User: The target is a YlxR family protein from a Deltaproteobacteria bacterium.

Target sequence: MRRPNDKPQRTCIGCMGRDSKEHMMRIAANGDTLMLDEEGRMPGRGAYLHYHNRCITSFSHNKARELRSLKRKISPDERRKLAEMIHAWLASSAALE

Starting nanobody, numbered sequentially like the target: QVQLVESGGGLVQSGDSLRLSCTASGRLSGIFFVGWYRQAPGKRRELVADITIRRPNKYADSVKGRFTISRDNTKDTVYLQMNSLKPEDTAVYYCNADYPSTYQEYWGKGTQVTVSS

Predicted starting complex, target first:
Amino acid sequence: MRRPNDKPQRTCIGCMGRDSKEHMMRIAANGDTLMLDEEGRMPGRGAYLHYHNRCITSFSHNKARELRSLKRKISPDERRKLAEMIHAWLASSAALE
Amino acid sequence: QVQLVESGGGLVQSGDSLRLSCTASGRLSGIFFVGWYRQAPGKRRELVADITIRRPNKYADSVKGRFTISRDNTKDTVYLQMNSLKPEDTAVYYCNADYPSTYQEYWGKGTQVTVSS
């Protein structure tokens, strides 16, 4: 039985801890490219990552060639590039505050 | 680099209030995450409350309704207002912040909060 007001839980792809989706960034595929889903509106499966440098760094340095939550392959270069994109987005978002 | 300094801890009685402050030596306006963690003796460090850009503030279930996190960027300071304190809130409280520009996480040295019954 679902509890009222419970938010869907997901596993962070950085620290592997579980948390509510609302506390994490969503990553989704646009064709062959992984990207940050800023508005949460991209179709398909999502991968989730905490708003923490330690989680972003763990994701970026992970050697696994598969991203299980999206059921797709991912190279070390793709991990690094995605982490750089995330940091750029966080920097521009923090500057607007 | 950035230093975080906590203050406002102390010994209080059950039901009392305290306000913790965390002041950054750098600017808070550049962060994407800032939060309070606590660690009681023999326990793991746990998140108490945080402010994350573009997301609602987060609170641990054990403190919801009693604690409020806030920040003042003009003073580069984050606050934790702790009301209706219980002995279970006894812990060292740590401030933590993440900046996108450094890829680093920063921690304060902590401030002790002790709540007697």

All structures and binding outcomes here are computed rather than measured.

Mutating the nanobody's phenylalanine 32 to histidine, proline 100 to alanine and tyrosine 103 to arginine would impair recognition. True?

Model: Not true; predicted recognition improves, and this mutant becomes the template for further mutations. In CDR1, His32 keeps Phe32's packing against target Tyr51 and Leu90, adding hydrogen bonds to the Tyr51 backbone and Asn53. In CDR3, Ala100 rests on target Leu90 and Ala91 as proline did, while Arg103 stays against His87 and gains a salt bridge to Glu84. The new polar contacts may help, but the mutations' shares cannot be separated.

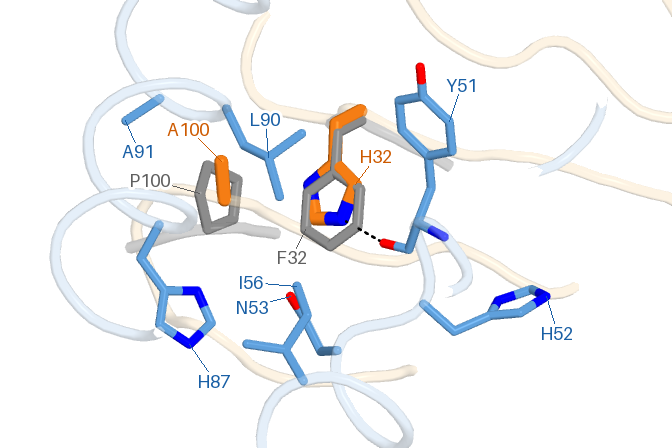
Phenylalanine 32 to histidine and proline 100 to alanine, old side chains gray and new orange, with target residues including Tyr51, Asn53 and Leu90 in blue. Dashes in these pictures mark polar contacts in a single prediction; the discussion ignores those that don't recur across predictions.

User: Does threonine 52 to arginine gain or lose affinity?

Model: Neither; predicted affinity is about the same, so the template stands. In CDR2, Arg52 keeps threonine's contact with target Tyr51 and reaches the His23 backbone with a hydrogen bond. The binder's His32 loses its bond to target Asn53, perhaps offsetting that gain.

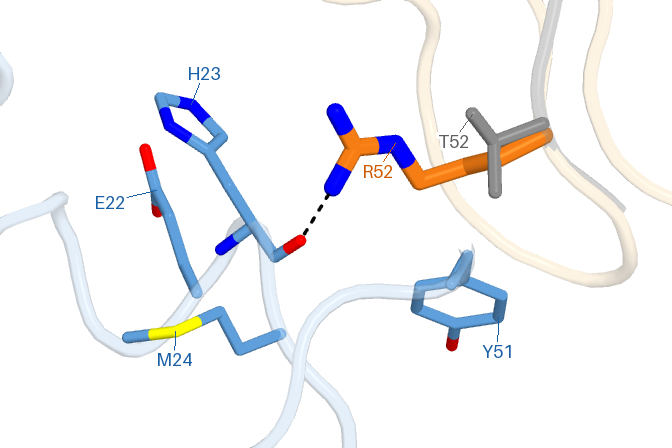
Threonine 52 to arginine, beside target His23 and Tyr51.

User: Up, down or flat: how does threonine 52 to isoleucine with aspartate 98 to glutamate affect binding?

Model: Up, in the prediction, making this the template. Ile52 offers target Tyr51 a more hydrophobic surface. In CDR3, the longer Glu98 retains aspartate's hydrogen bonds to target His52 and the Asn53 backbone, and reaches the target's Arg54 with a salt bridge. Either mutation could be responsible.

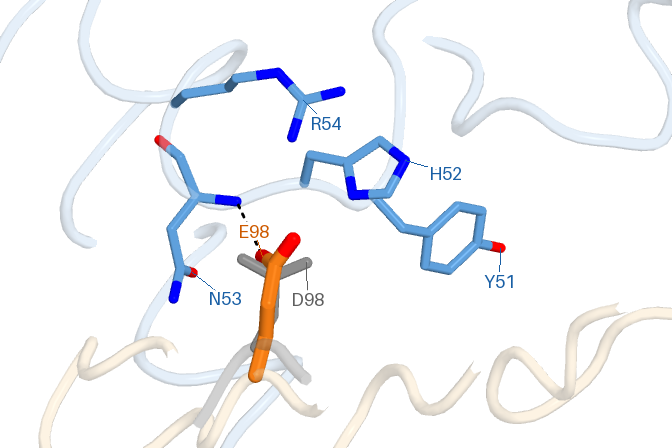
Aspartate 98 to glutamate, near target His52, Asn53 and Arg54.

User: Do isoleucine 53 to arginine and lysine 58 to leucine make the binder stick better?

Model: No, predicted binding is worse. Arg53 hydrogen-bonds to the target's Trp89 backbone but gives up isoleucine's packing on Tyr51, Leu90 and Glu97. Leu58, also in CDR2, still touches target His23 but cannot keep lysine's salt bridge to Asp19.

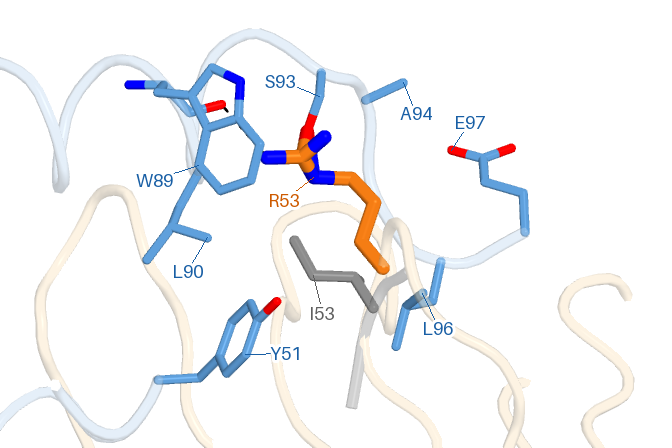
Isoleucine 53 to arginine, among target Tyr51, Trp89, Leu90 and Ser93.

User: Would arginine 54 to tyrosine, arginine 55 to asparagine and arginine 103 to glutamine tighten or loosen the grip?

Model: Loosen it greatly, by prediction. Tyr54 keeps the contact with target Trp89 and adds a hydrogen bond to Ser93. However, the shorter Asn55 loses the bond to the target's Met24 backbone, and neutral Gln103 loses the Glu84 salt bridge. Removing three positive charges near several acidic target residues may be costly.

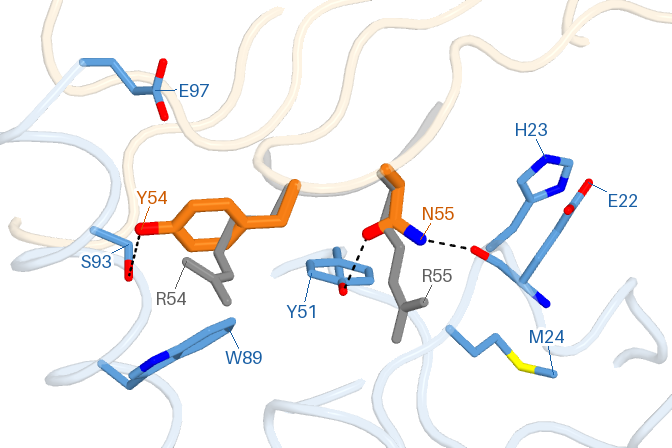
Arginine 54 to tyrosine and arginine 55 to asparagine, near target Glu22, Tyr51, Trp89 and Ser93.

User: If we introduce glutamate 98 to tyrosine and arginine 103 to isoleucine, should we expect improvement?

Model: No, expect a steep decline. The mutations remove the charged groups that paired with target Arg54 and Glu84. The mutant cannot be placed reliably on the target, so its new contacts are unknown.

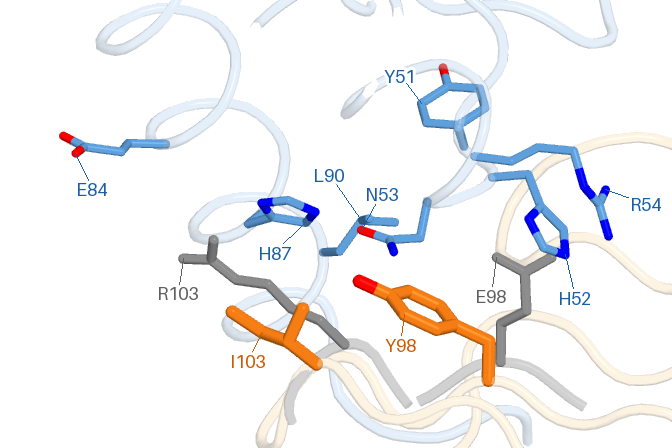
Glutamate 98 to tyrosine and arginine 103 to isoleucine, with target His52, Arg54, Glu84 and His87.

User: Phenylalanine 33 to valine would impair recognition. True?

Model: Not true; modelled recognition improves, and this becomes the template. Phe33 in CDR1 lay against target His52, whereas Val33 meets Tyr51, and the binder's Ile52 now also reaches target His23. The smaller side chain may allow better seating, even though Glu98 loses its salt bridge to target Arg54.

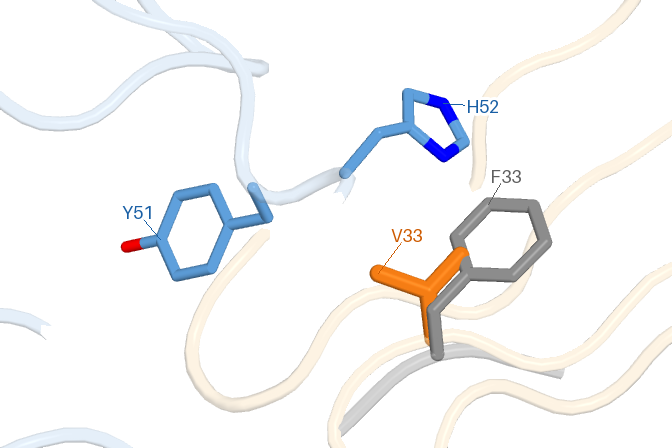
Phenylalanine 33 to valine, beside target Tyr51 and His52.

User: Does combining isoleucine 53 to alanine, arginine 55 to phenylalanine and asparagine 57 to serine gain or lose affinity?

Model: It loses much of its predicted affinity. Ala53 no longer reaches target Tyr51 or Ser93. Phe55 spreads across target His23, Met24, Met25 and Tyr51, but its ring cannot supply arginine's hydrogen bonds. Position 57 only grazes target His23 either way, so the other two mutations are likelier causes.

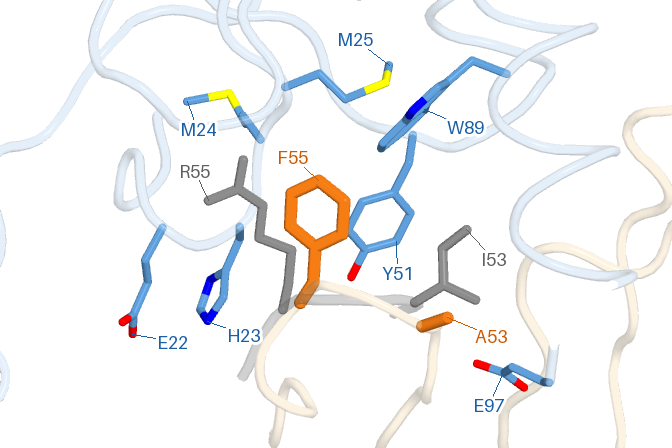
Isoleucine 53 to alanine and arginine 55 to phenylalanine, near target Met24, Tyr51 and Glu97.

User: Up, down or flat for isoleucine 52 to serine?

Model: Sharply down, as computed. Ile52 sits against both target His23 and Tyr51, while the small, polar serine only brushes Tyr51. This position seems to need enough bulk to cover those rings.

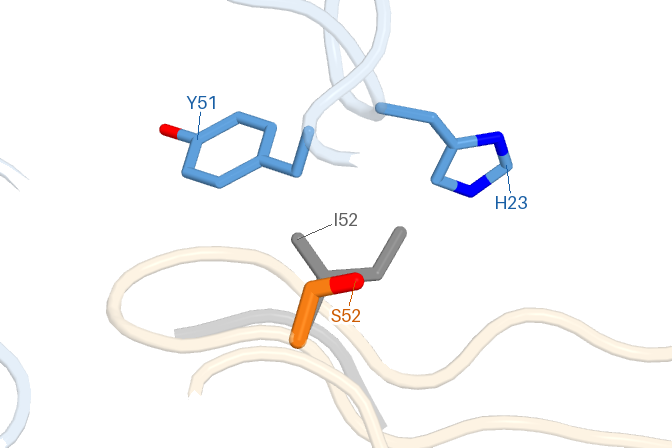
Isoleucine 52 to serine, facing target His23 and Tyr51.

User: Do isoleucine 52 to leucine, arginine 55 to histidine and lysine 58 to isoleucine make it stick better?

Model: No, modelled binding worsens. Leu52 keeps target Tyr51 but misses His23. His55 trades hydrogen bonds to target Met24 and Tyr51 for one to the Glu22 backbone, and Ile58 forfeits the salt bridge to Asp19. Any of these losses could contribute.

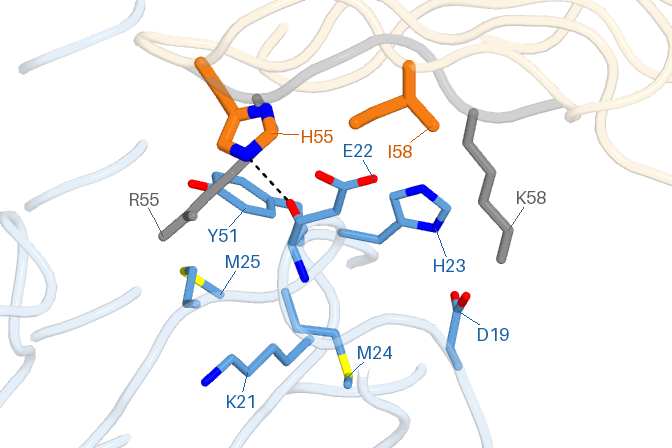
Arginine 55 to histidine and lysine 58 to isoleucine, near target Asp19, Glu22, Met24 and Tyr51.

User: Would isoleucine 53 to leucine tighten or loosen the grip?

Model: Neither, likely; the prediction hardly moves, and the template keeps isoleucine. Leucine preserves the packing on target Tyr51, Ser93 and Glu97 and adds Ala94, suggesting this spot accepts either hydrophobic shape.

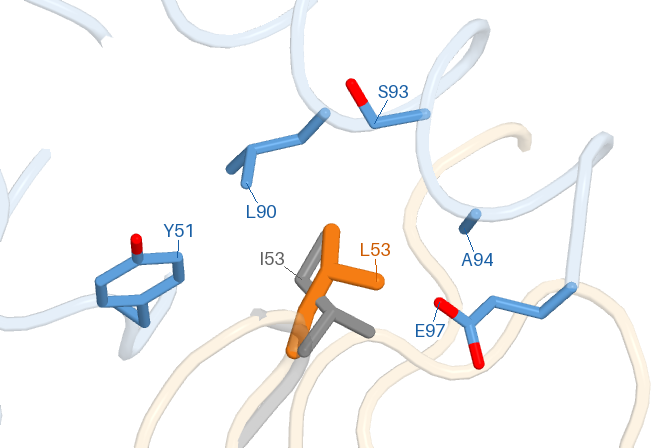
Isoleucine 53 to leucine, among target Tyr51, Ser93, Ala94 and Glu97.

User: With glycine 30 to serine and arginine 54 to glycine, should we expect improvement?

Model: No, expect a decline. Position 30 in CDR1 stays at the fringe, skimming target Ala94. The binder's Arg54 lay against target Trp89 and hydrogen-bonded to Ser93. Glycine has no side chain to do either, which is the likelier explanation.

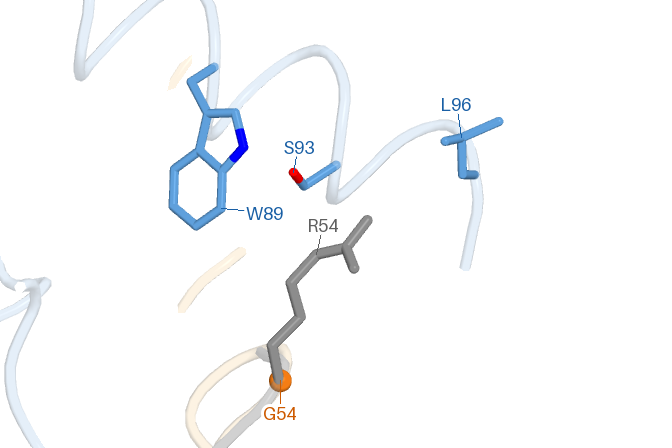
Arginine 54 to glycine, beside target Trp89 and Ser93.

User: Histidine 32 to phenylalanine, proline 56 to histidine and glutamine 104 to tyrosine would impair recognition. True?

Model: True, predicted recognition is badly impaired. Phe32 fits against the same patch but cannot hydrogen-bond to target Tyr51 or Asn53. Positions 56 and 104 make only glancing contact before and after. That points toward His32, although losing the proline could also alter CDR2's shape.

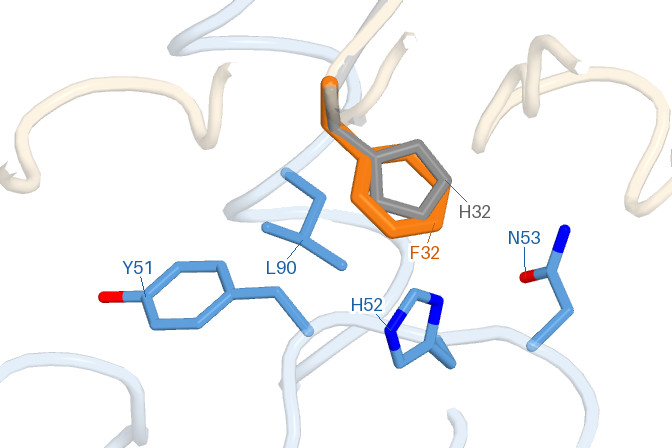
Histidine 32 to phenylalanine, against target Tyr51, His52, Asn53 and Leu90.

User: Does combining glycine 30 to proline, valine 33 to threonine and proline 56 to alanine gain or lose affinity?

Model: It loses heavily in predicted affinity. Thr33 keeps valine's contact with target Tyr51 and adds His52, while positions 30 and 56 remain peripheral. The contacts do not explain the drop; moving prolines may disturb the loops.

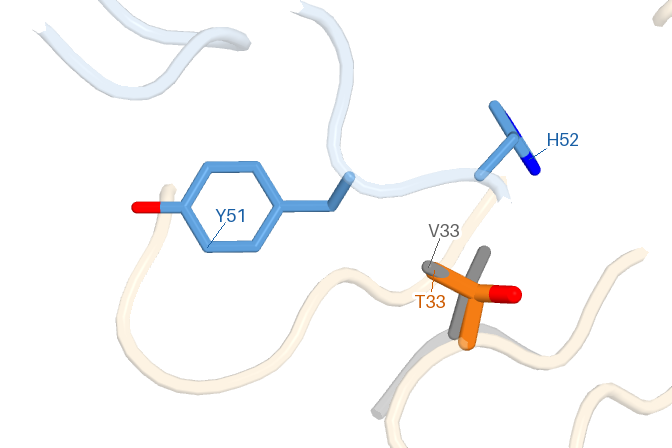
Valine 33 to threonine, beside target Tyr51 and His52.

User: Up, down or flat for glutamate 98 to tyrosine alone?

Model: Far down, in the model. Tyr98 abandons glutamate's hydrogen bond to target His52 and bonds with Asn53 and His87 instead. The binder's His32 also loses its bonds to target Tyr51 and Asn53, suggesting that the bulky ring dislodges the surrounding network.

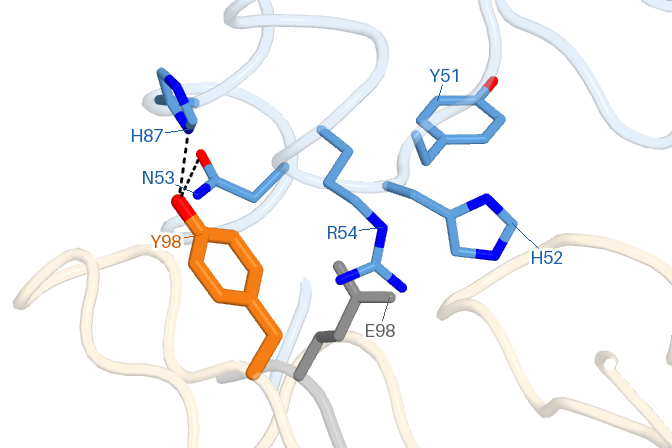
Glutamate 98 to tyrosine, near target His52, Asn53 and His87.

User: Do histidine 32 to leucine and alanine 100 to methionine make it stick better?

Model: No, predicted binding is much worse. Leu32 retains packing on target Tyr51 and Leu90 without histidine's hydrogen bonds. The larger Met100 keeps target Leu90 but swaps Ala91 for Ala94, and the binder's Arg103 loses its salt bridge to target Glu84, perhaps because CDR3 shifts.

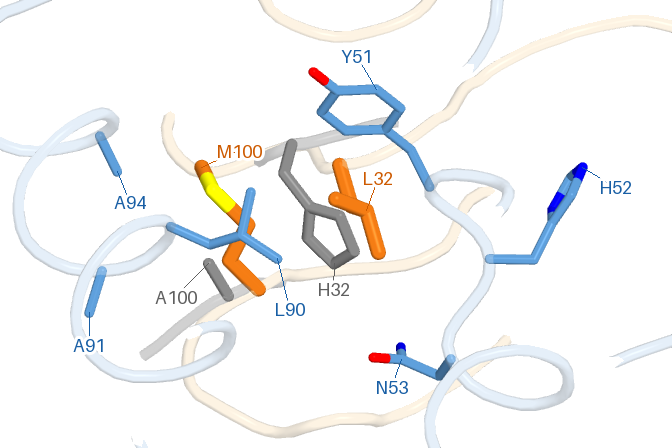
Histidine 32 to leucine and alanine 100 to methionine, near target Tyr51, Leu90, Ala91 and Ala94.

User: Would arginine 55 to histidine alone tighten or loosen the grip?

Model: Loosen it greatly, as modelled. His55 again bonds to the target's Glu22 backbone in place of Met24 and Tyr51, and the binder's Ile52 and Ile53 each lose a packing contact. Arginine's reach and hydrogen-bond donors appear to anchor CDR2. Why the earlier triple mutant containing His55 suffers less is unclear.

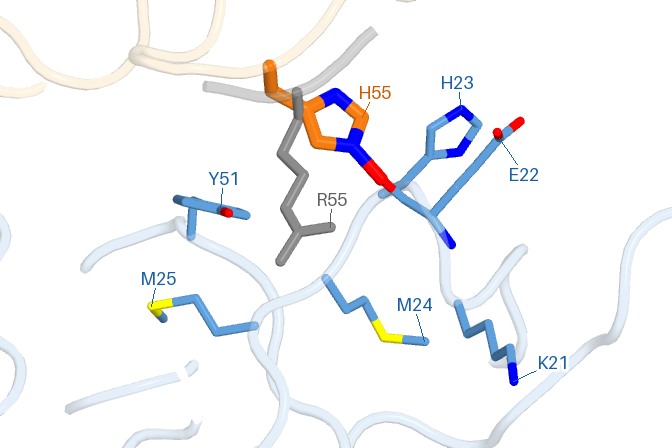
Arginine 55 to histidine, near target Glu22, Met24 and Tyr51.

User: With isoleucine 52 to leucine, lysine 58 to asparagine and arginine 103 to asparagine, should we expect improvement?

Model: No, expect a large decline. Leu52 here keeps both target His23 and Tyr51. Asn58 hydrogen-bonds to target His23 but loses the Asp19 salt bridge, while Asn103 touches Asn53 and loses Glu84 and His87. Short, neutral amides seem poor substitutes for these long, charged side chains.

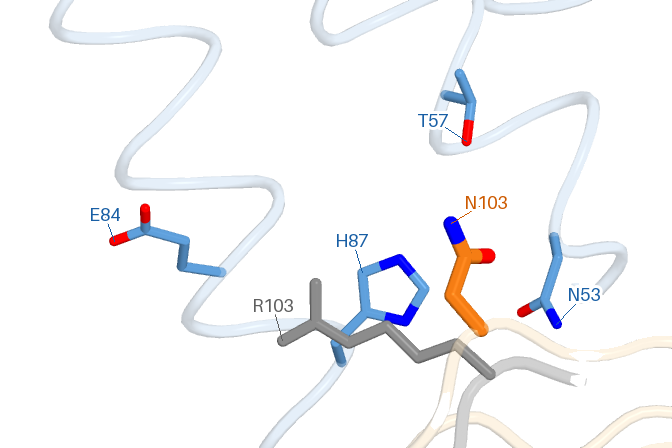
Arginine 103 to asparagine, with target Asn53, Glu84 and His87.

User: Which design is best overall, and what does this target want?

Model: The best is the last template, carrying His32, Val33, Ile52, Glu98, Ala100 and Arg103. Its predicted binding is far better than the starting nanobody's, with a confidently modelled interface.

Final sequence: QVQLVESGGGLVQSGDSLRLSCTASGRLSGIHVVGWYRQAPGKRRELVADIIIRRPNKYADSVKGRFTISRDNTKDTVYLQMNSLKPEDTAVYYCNAEYASTRQEYWGKGTQVTVSS

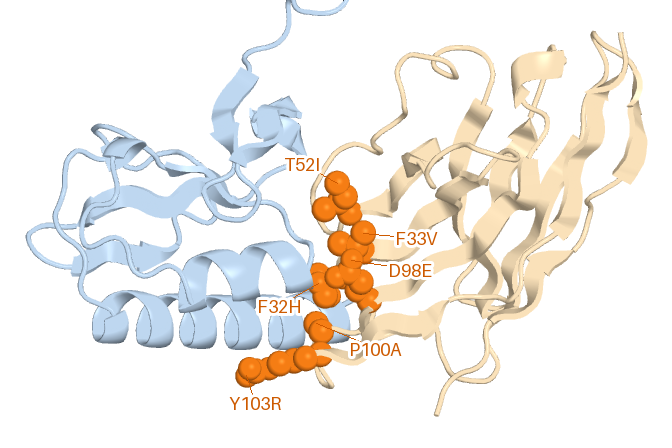
The final complex, target pale blue and binder pale orange, with side chains that differ from the start as orange spheres.

The predictions favor a binder centered on target Tyr51, His52 and Asn53. Around Tyr51, they prefer valine over phenylalanine at binder position 33, isoleucine at 52, and isoleucine or leucine at 53. Hydrogen bonds complement that packing: Arg55 to target Met24 and Tyr51, Glu98 to His52 and Asn53, and His32 to Tyr51 and Asn53.

Farther out, they favor Lys58 and Arg103 opposite target Asp19 and Glu84, the binder's Arg54 against target Trp89, and a compact residue at 100. These preferences, like that for His32, rest on combined mutations and are less certain.

The clearest things to avoid, each predicted to weaken binding sharply on its own, are serine at 52, histidine at 55 and tyrosine at 98. Mutants that put a purely hydrophobic side chain at 32 or remove the positive charge at 58 or 103 also consistently fare worse.